The target is acyl carrier protein.

Target sequence: MTEKEIFDRIVTIIQERQGEDFVVTESLSLKDDLDADSVDLMEFILTLEDEFSIEISDEEIDQLQSVGDVVKIIQGK

Starting nanobody, numbered sequentially along the chain: QVQLVESGGGLVQPGGSLRLSCAASGFTFSENIMTWVRQAPGKGPEWIAVIFRGGSDTRTDSTKGRFTISRDNAKNTLYLQMTSLKPEDTALYYCAKVRRSLGRGGYDYRGPGTQVTVSS

Predicted structure:
């Protein structure tokens, strides 16, 4: 998948929770800009694994801060 | 073999506090994301807090700021500090290792649990 295709899918996932008018950028903070607690963040990660049919390691999860970080991890799969 | 053993439950009055502990063995505790899950009578399992590998600090979760998850990697121990306890917090509380597998899943393994009963 291209970087754009990955990003567009992530935008869809976030907007399903936040609303269709919610603006998603690569710098969007997964924790702060989504008002997500630790359970919400873990559920988002599990959704990504299911959507892209991938496994995101615990080490990779530690490094996630922004949507851009998610794109890079998925792209490297 | 992965083993998780919960303790610290008991009977407590509304408004009280408890600290639950979970002794972990059989895996590299510090490299794993951990969670607390509870199951009240007649209800399905509920994730109440997750702690990531890099977090020695904890975050307030689905309990509106009343519960704090923490870990001590040197002791292979996971904690849940509960405050302002309410009767609806009555449940069997489990610690669990968060599962990473293709497809849906929340956690890989859990212990037998420790009962928390909040009653006046």

Nothing here is measured; all structures and effects on binding are computed predictions.

## Mutant 1

Q: Is predicted binding diminished when the nanobody carries Val50Leu, Arg99Leu, Arg100Tyr and Ser101Arg?

A: Yes, greatly, and the mutant cannot be placed reliably on the target. Beforehand, Val50 in CDR2 rests against target Ser38, Val39 and Met42, and Arg100 in CDR3 forms a salt bridge with target Asp58, while its two neighbours only graze the surface. Crowding or loss of the bridge could be responsible. The starting nanobody remains the working design.

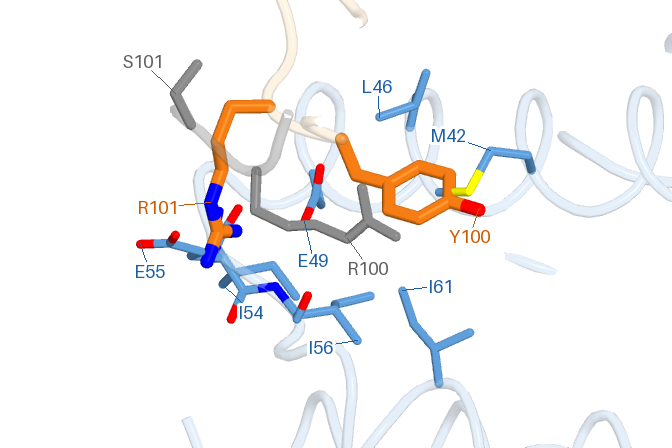
Arg100Tyr and Ser101Arg overlaid on the earlier pose, with old side chains gray, new ones orange, and target residues including Glu49, Glu55 and Ile56 blue. Here and below, any dashes link polar atoms that lie close in one sampled model; the text goes by what most predictions agree on, which may be fewer bonds.

## Mutant 2

Q: Is the Arg59Tyr mutant likely to gain or lose affinity?

A: It is predicted to lose heavily, and is dropped. Arg59 in CDR2 sits near target Lys31, so removing its positive charge might seem helpful, yet no dependable binding arrangement emerges. The contacts do not explain this.

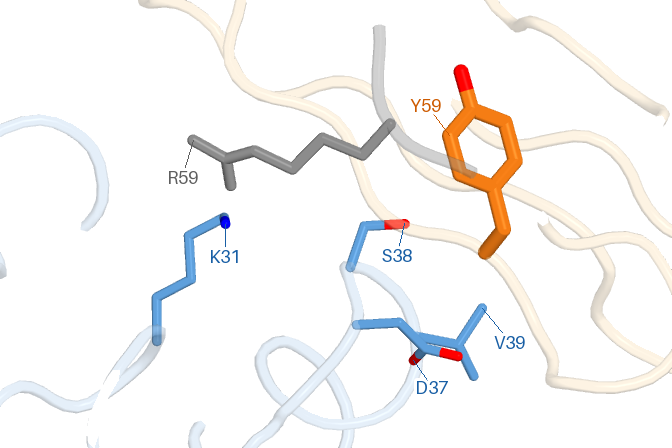
Arg59Tyr overlaid on the earlier pose, with target Lys31, Asp37, Ser38 and Val39.

## Mutant 3

Q: Are Ile33Leu, Val50Gly, Arg53Lys and Arg100Leu together expected to enhance or reduce affinity?

A: They are expected to reduce it sharply, leaving no convincing complex, and are discarded. In the working design, Ile33 in CDR1 and Val50 both press on target Met42, while Arg53 and Arg100 pair with target Asp62 and Asp58. Hydrophobic packing and charge pairing may both suffer.

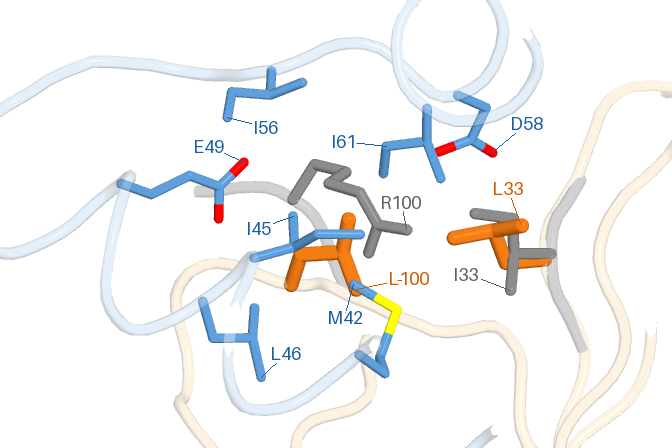
Arg100Leu and Ile33Leu overlaid on the earlier pose, with target Met42, Ile56, Asp58 and Ile61.

## Mutant 4

Q: Is modelled binding diminished by Gly54Arg?

A: No, it is about the same. Glycine in CDR2 brushes target Asp62, and arginine lies against it more fully. Elsewhere, binder Ser62 gains a backbone hydrogen bond to target Asp37 and binder Ile33 loses its bond to target Asp58, perhaps an even trade. Glycine stays.

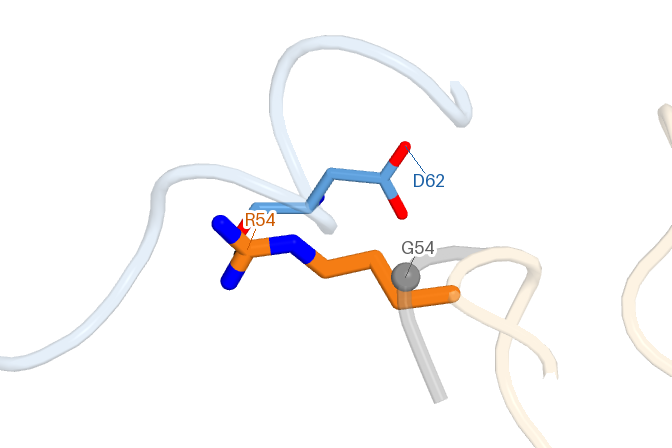
Gly54Arg beside target Asp62.

## Mutant 5

Q: Is Leu102Gly likely to bring a gain or a loss of affinity?

A: Neither; predicted affinity holds. This CDR3 leucine has no lasting target contact and glycine only skims target Glu55, so the side chain seems to contribute little. The change is not kept.

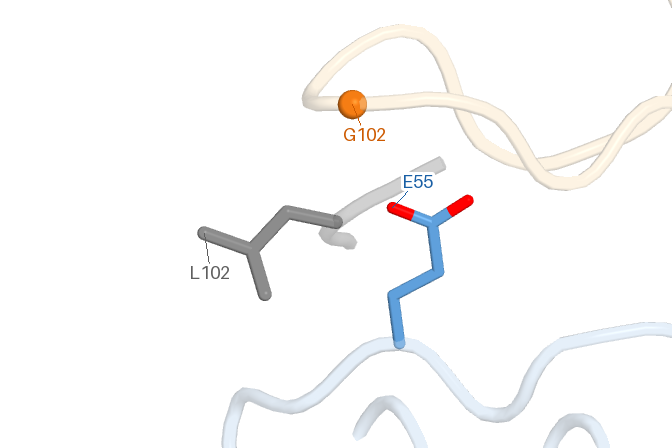
Leu102Gly near target Glu55, with the old binder overlaid on the new pose.

## Mutant 6

Q: Is Arg100His expected to be affinity-enhancing or affinity-reducing?

A: It is expected to be neither. Arginine's salt bridge to target Asp58 and hydrogen bond to the backbone of target Ile56 disappear, but histidine settles against target Glu55, which may compensate. The working design keeps arginine.

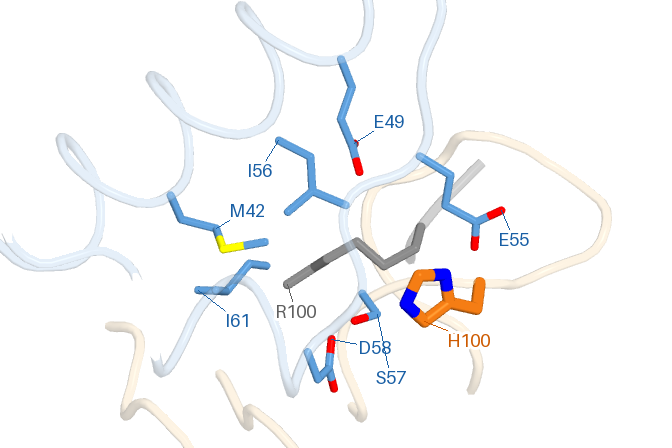
Arg100His with target Glu55, Ile56 and Asp58.

## Mutant 7

Q: Do Ile33Leu, Arg59Tyr, Arg100Tyr and Ser101Pro diminish predicted binding?

A: Yes, severely; the mutant has no trustworthy placement and is set aside. The changes replace two partners of target Asp58, binder Ile33 and Arg100, and proline may constrain CDR3. Arg59Tyr is already damaging alone, so the others' share is unclear.

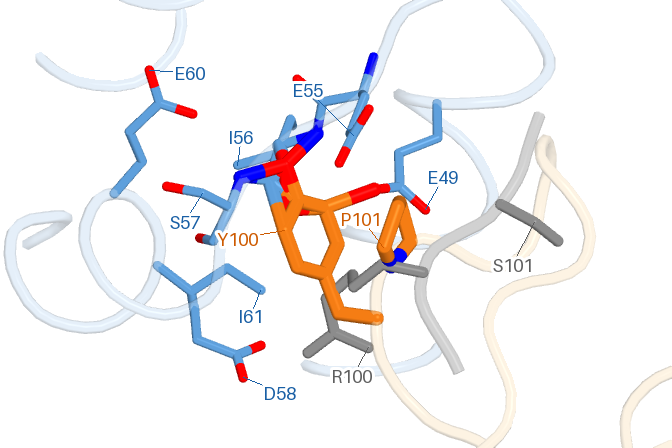
Arg100Tyr and Ser101Pro with target Glu49, Glu55, Ile56 and Asp58.

## Mutant 8

Q: Should the Gly54Gln mutant gain or lose affinity?

A: Computed affinity stays about level, and the change is not adopted. Glutamine, like glycine, hardly reaches target Asp62. With arginine also tolerated, this position appears to have spare room at the rim of the interface.

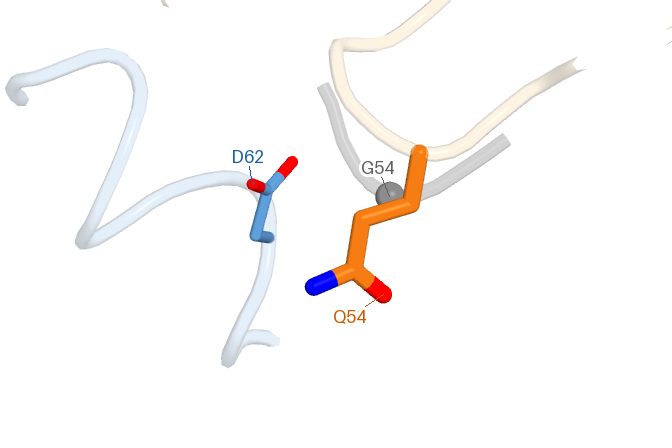
Gly54Gln beside target Asp62.

## Mutant 9

Q: Is Arg100Leu expected to enhance or reduce affinity?

A: A large reduction is expected, with no reliable fit, so arginine stays. Leucine's side chain can neither pair with target Asp58 nor hydrogen-bond to the backbone of target Ile56. Since histidine is tolerated, this acidic patch may need a suitable polar partner more than a full charge.

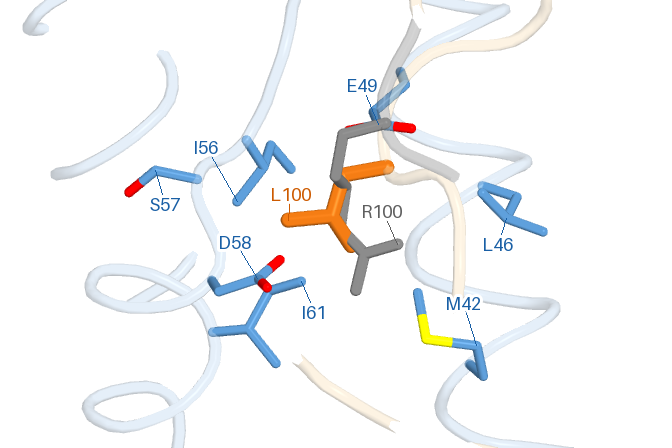
Arg100Leu overlaid on the earlier pose, with target Glu49, Ile56 and Asp58.

## Mutant 10

Q: Is predicted binding diminished in the Ile33Trp mutant?

A: No, it is enhanced. Like isoleucine, tryptophan in CDR1 lies against target Met42 and Ile61, but it hydrogen-bonds to target Asp58 through its side chain instead of its backbone. The broad ring with its NH group plausibly suits a hydrophobic patch edged by an acid. Although binder Phe52 and Arg53 give up some packing, this becomes the working design.

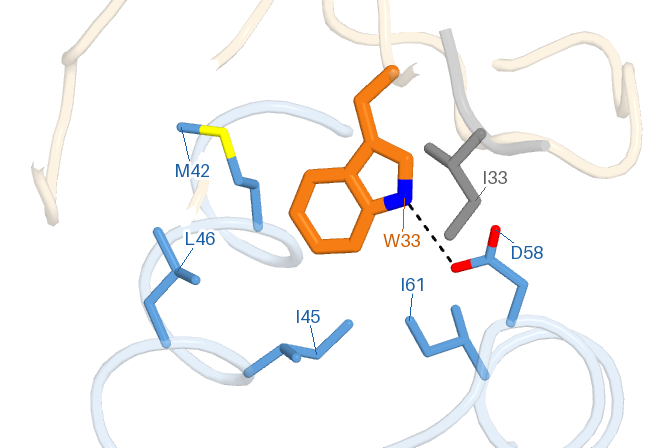
Ile33Trp with target Met42, Ile45, Leu46, Asp58 and Ile61.

## Mutant 11

Q: Is affinity likely to rise or fall with Arg53Ser, Val98Leu, Arg100Gly and Gly105Ala?

A: It is predicted to fall steeply, with no credible complex, and none of the changes is kept. Binder Arg53 bridges to target Asp58 and Glu59, and binder Arg100 to target Glu49 and Asp58. Losing these pairings seems a likelier cause than replacing Val98 and Gly105, which only graze target Met42.

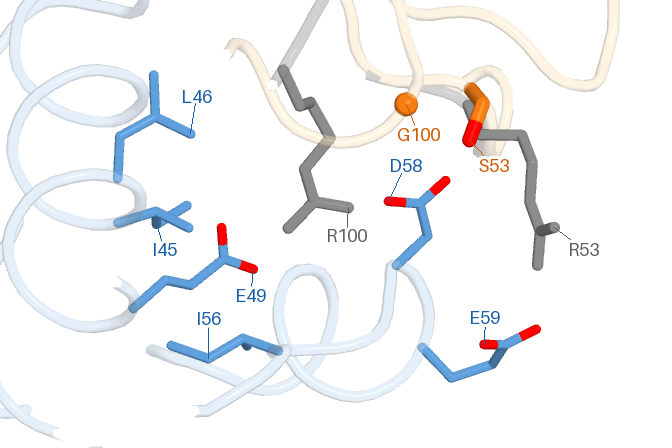
Arg100Gly and Arg53Ser overlaid on the earlier pose, with target Glu49, Ile56, Asp58 and Glu59.

## Mutant 12

Q: Are Trp33Met, Gly55Ser, Gly103Arg and Arg104Gly expected to enhance or reduce affinity?

A: They are expected to reduce it, and are dropped. Methionine still meets target Met42 and Ile61 but lacks the hydrogen bond to target Asp58. In CDR3, Arg103 gains a salt bridge to target Asp50 while position 104 loses target Glu43. Binder Ser55 stays clear of the target. The nanobody also shifts, further blurring the cause.

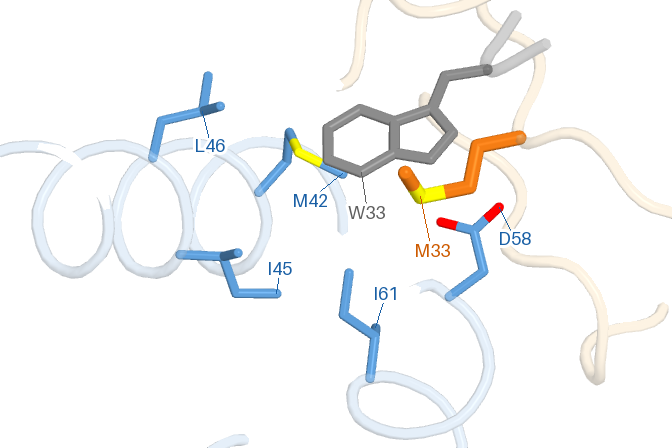
Trp33Met with target Met42, Asp58 and Ile61.

## Mutant 13

Q: Is modelled binding diminished by Arg53Lys, Val98Ile, Gly103Lys and Gly105Leu?

A: No, it is enhanced, and all four enter the working design. Glancing CDR3 contacts give way to closer ones: Ile98 with target Met42, Lys103 with target Asp50, and Leu105 with target Met42 and Glu43. In CDR2, Lys53 lacks arginine's salt bridges but hydrogen-bonds to target Asp58 through its backbone. Fuller coverage of the target helix may explain the gain, though no change is isolated.

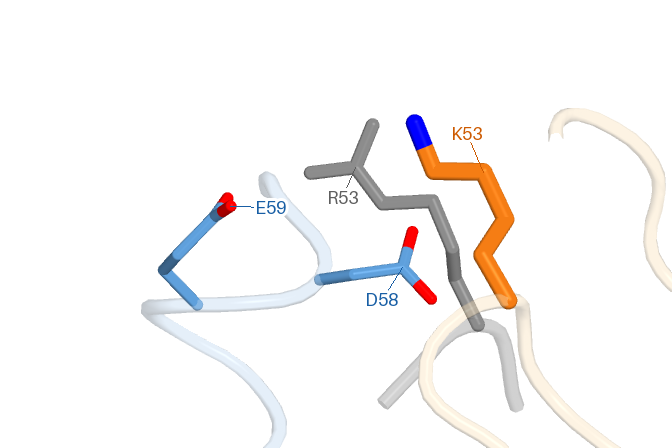
Arg53Lys with target Asp58 and Glu59.

## Mutant 14

Q: Is a mutant with Gly54Ala, Gly55Ser, Ser56Asp and Asp57Pro likely to gain or lose affinity?

A: It is predicted to gain, and becomes the working design. Of these CDR2 positions, only 54 touches the target, lightly both before and after. Elsewhere, binder Arg59 gains a salt bridge to target Asp62 and binder Leu105 reaches target Leu46. Replacing glycines and adding proline may help indirectly by steadying the loop.

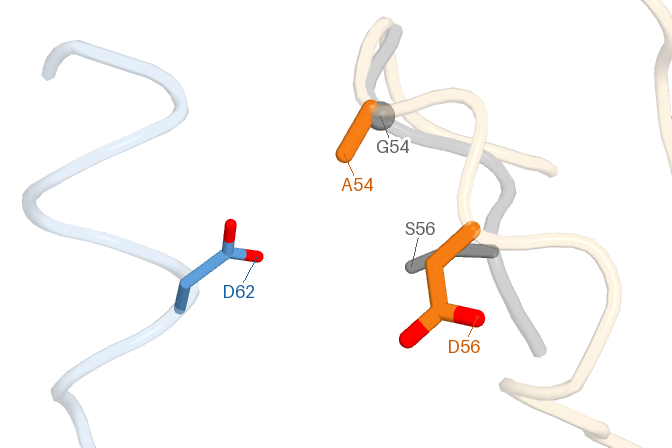
Gly54Ala and Ser56Asp with target Asp62.

## Mutant 15

Q: Is Tyr107Phe expected to be affinity-enhancing or affinity-reducing?

A: It is expected to be strongly reducing, so tyrosine stays. Neither residue holds a contact with the target, yet binder Lys103 loses target Asp50, and binder Leu105 loses target Glu43 and Leu46. The tyrosine hydroxyl may support the shape of CDR3.

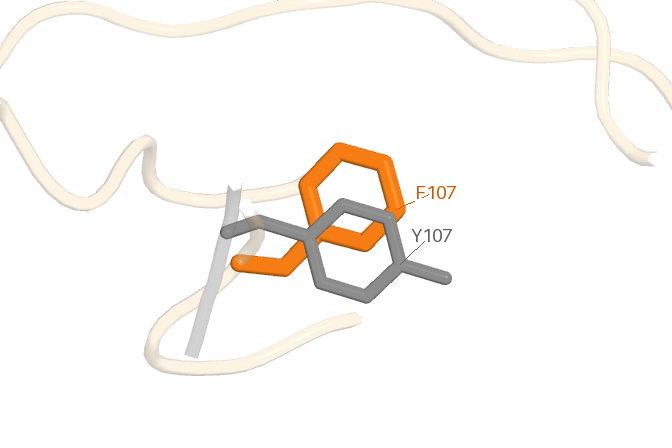
Tyr107Phe, with no target residue near enough to draw.

## Mutant 16

Q: Does Arg100Asn diminish predicted binding?

A: Yes, greatly; the mutant cannot be positioned with confidence and is discarded. Arg100 now bridges to target Glu49 and Glu55 and hydrogen-bonds to the backbone of target Ile56. Asparagine is polar but perhaps too small to supply either arginine's reach or the ring packing histidine offers.

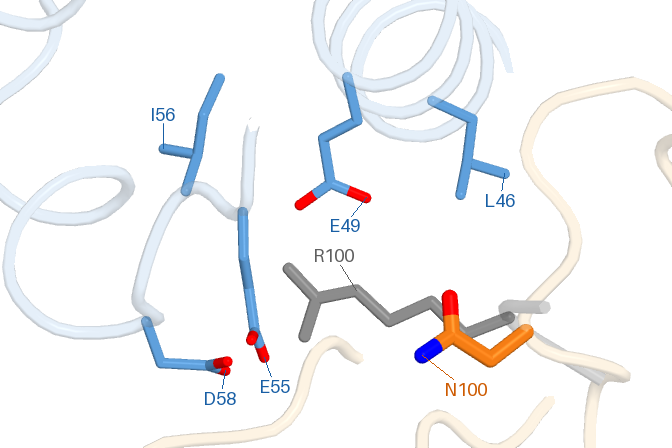
Arg100Asn overlaid on the earlier pose, with target Glu49, Glu55 and Ile56.

## Mutant 17

Q: Are Trp33Lys, Val50Asn, Arg100Val and Arg104Val likely to raise or lower affinity?

A: They are predicted to lower it sharply, leaving no dependable fit, and are not kept. Binder Trp33 and Val50 both cover target Met42, whereas binder Arg104 only brushes target Leu46. The set probably mismatches the surface twice, putting polar groups on the hydrophobic patch and valine among Arg100's acidic partners.

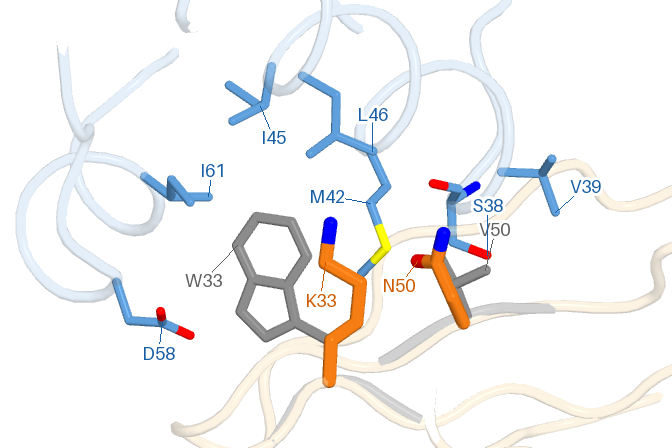
Trp33Lys and Val50Asn overlaid on the earlier pose, with target Ser38, Val39, Met42 and Ile61.

## Mutant 18

Q: Are Trp33Lys, Val50Ile, Lys53His and Lys103Asn expected to enhance or reduce affinity?

A: A large reduction is expected, with no convincing placement, so the working design stands. Lysine is probably a poor substitute for tryptophan against target Met42, Leu46 and Ile61. Isoleucine might also crowd target Ser38 and Val39, and the lysines lying against target Asp58 and Asp50 are gone.

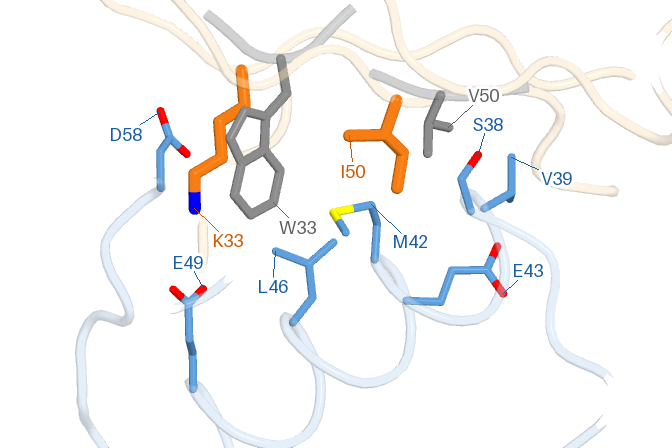
Trp33Lys and Val50Ile with target Ser38, Val39, Met42 and Leu46.

## Mutant 19

Q: Is computed binding diminished by Trp33Ile, Lys53Arg, Ile98Val and Lys103Gly?

A: Yes, it is diminished, and these returns to the starting residues are dropped. The nanobody shifts: position 33 loses target Leu46, Ile61 and the hydrogen bond to Asp58, Val98 leaves target Met42, and Gly103 only skims target Asp50. Binder Arg53 takes over the salt bridge to target Asp62 from binder Arg59. Thinner packing is a plausible cause.

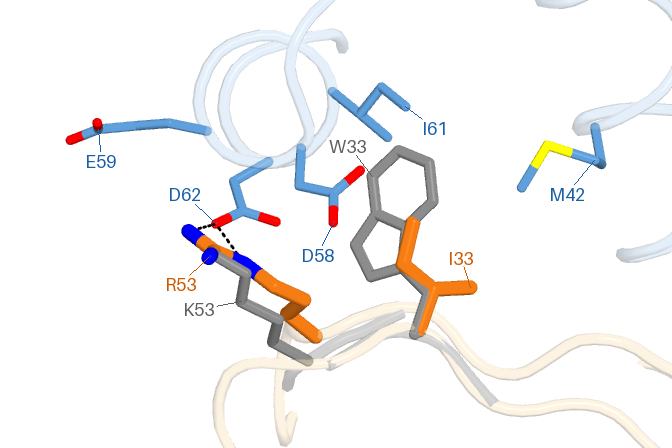
Trp33Ile and Lys53Arg with target Met42, Asp58, Ile61 and Asp62, the old binder overlaid on the new pose.

## What the predictions favor

The best design overall is mutant 14, which also carries the changes of mutants 10 and 13. It is predicted to bind far better than the starting nanobody, with moderate confidence in the modelled interface.

Final sequence: QVQLVESGGGLVQPGGSLRLSCAASGFTFSENWMTWVRQAPGKGPEWIAVIFKASDPTRTDSTKGRFTISRDNAKNTLYLQMTSLKPEDTALYYCAKIRRSLKRLGYDYRGPGTQVTVSS

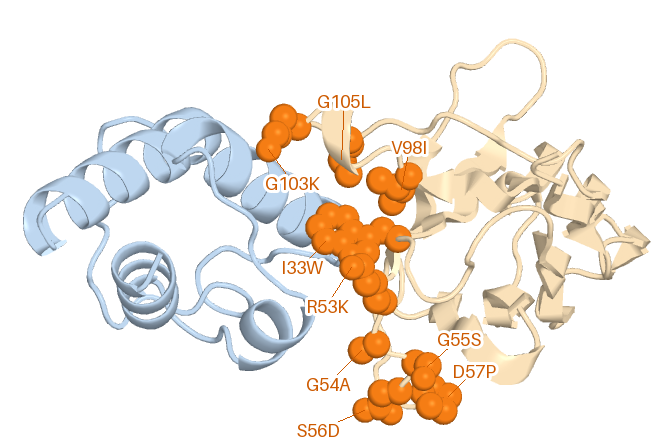
The final complex, with the target pale blue, the binder pale orange and side chains that differ from the start as orange spheres.

The predictions favor hydrophobic cover around target Met42, supplied by binder Trp33, Val50, Phe52, Ile98 and Leu105. Tryptophan at 33, which also hydrogen-bonds to target Asp58, is the only gain traced to a single change. From the framework, Trp47 meets target Val39 and Asp61 hydrogen-bonds to target Ser38.

Around this core, they favor long, basic side chains facing the target's acids: binder Arg100 at Glu49 and Glu55, binder Arg59 at Asp62, binder Lys53 at Asp58 and binder Lys103 at Asp50. They also favor Ala54 through Pro57 as a group, and Tyr107, possibly for loop shape. Binder positions 54 and 102 appear tolerant.

The changes to avoid are leucine or asparagine at 100, tyrosine at 59 and phenylalanine at 107. Lysine at 33 and replacements for Val50 also look unfavorable, though they appear only alongside other changes.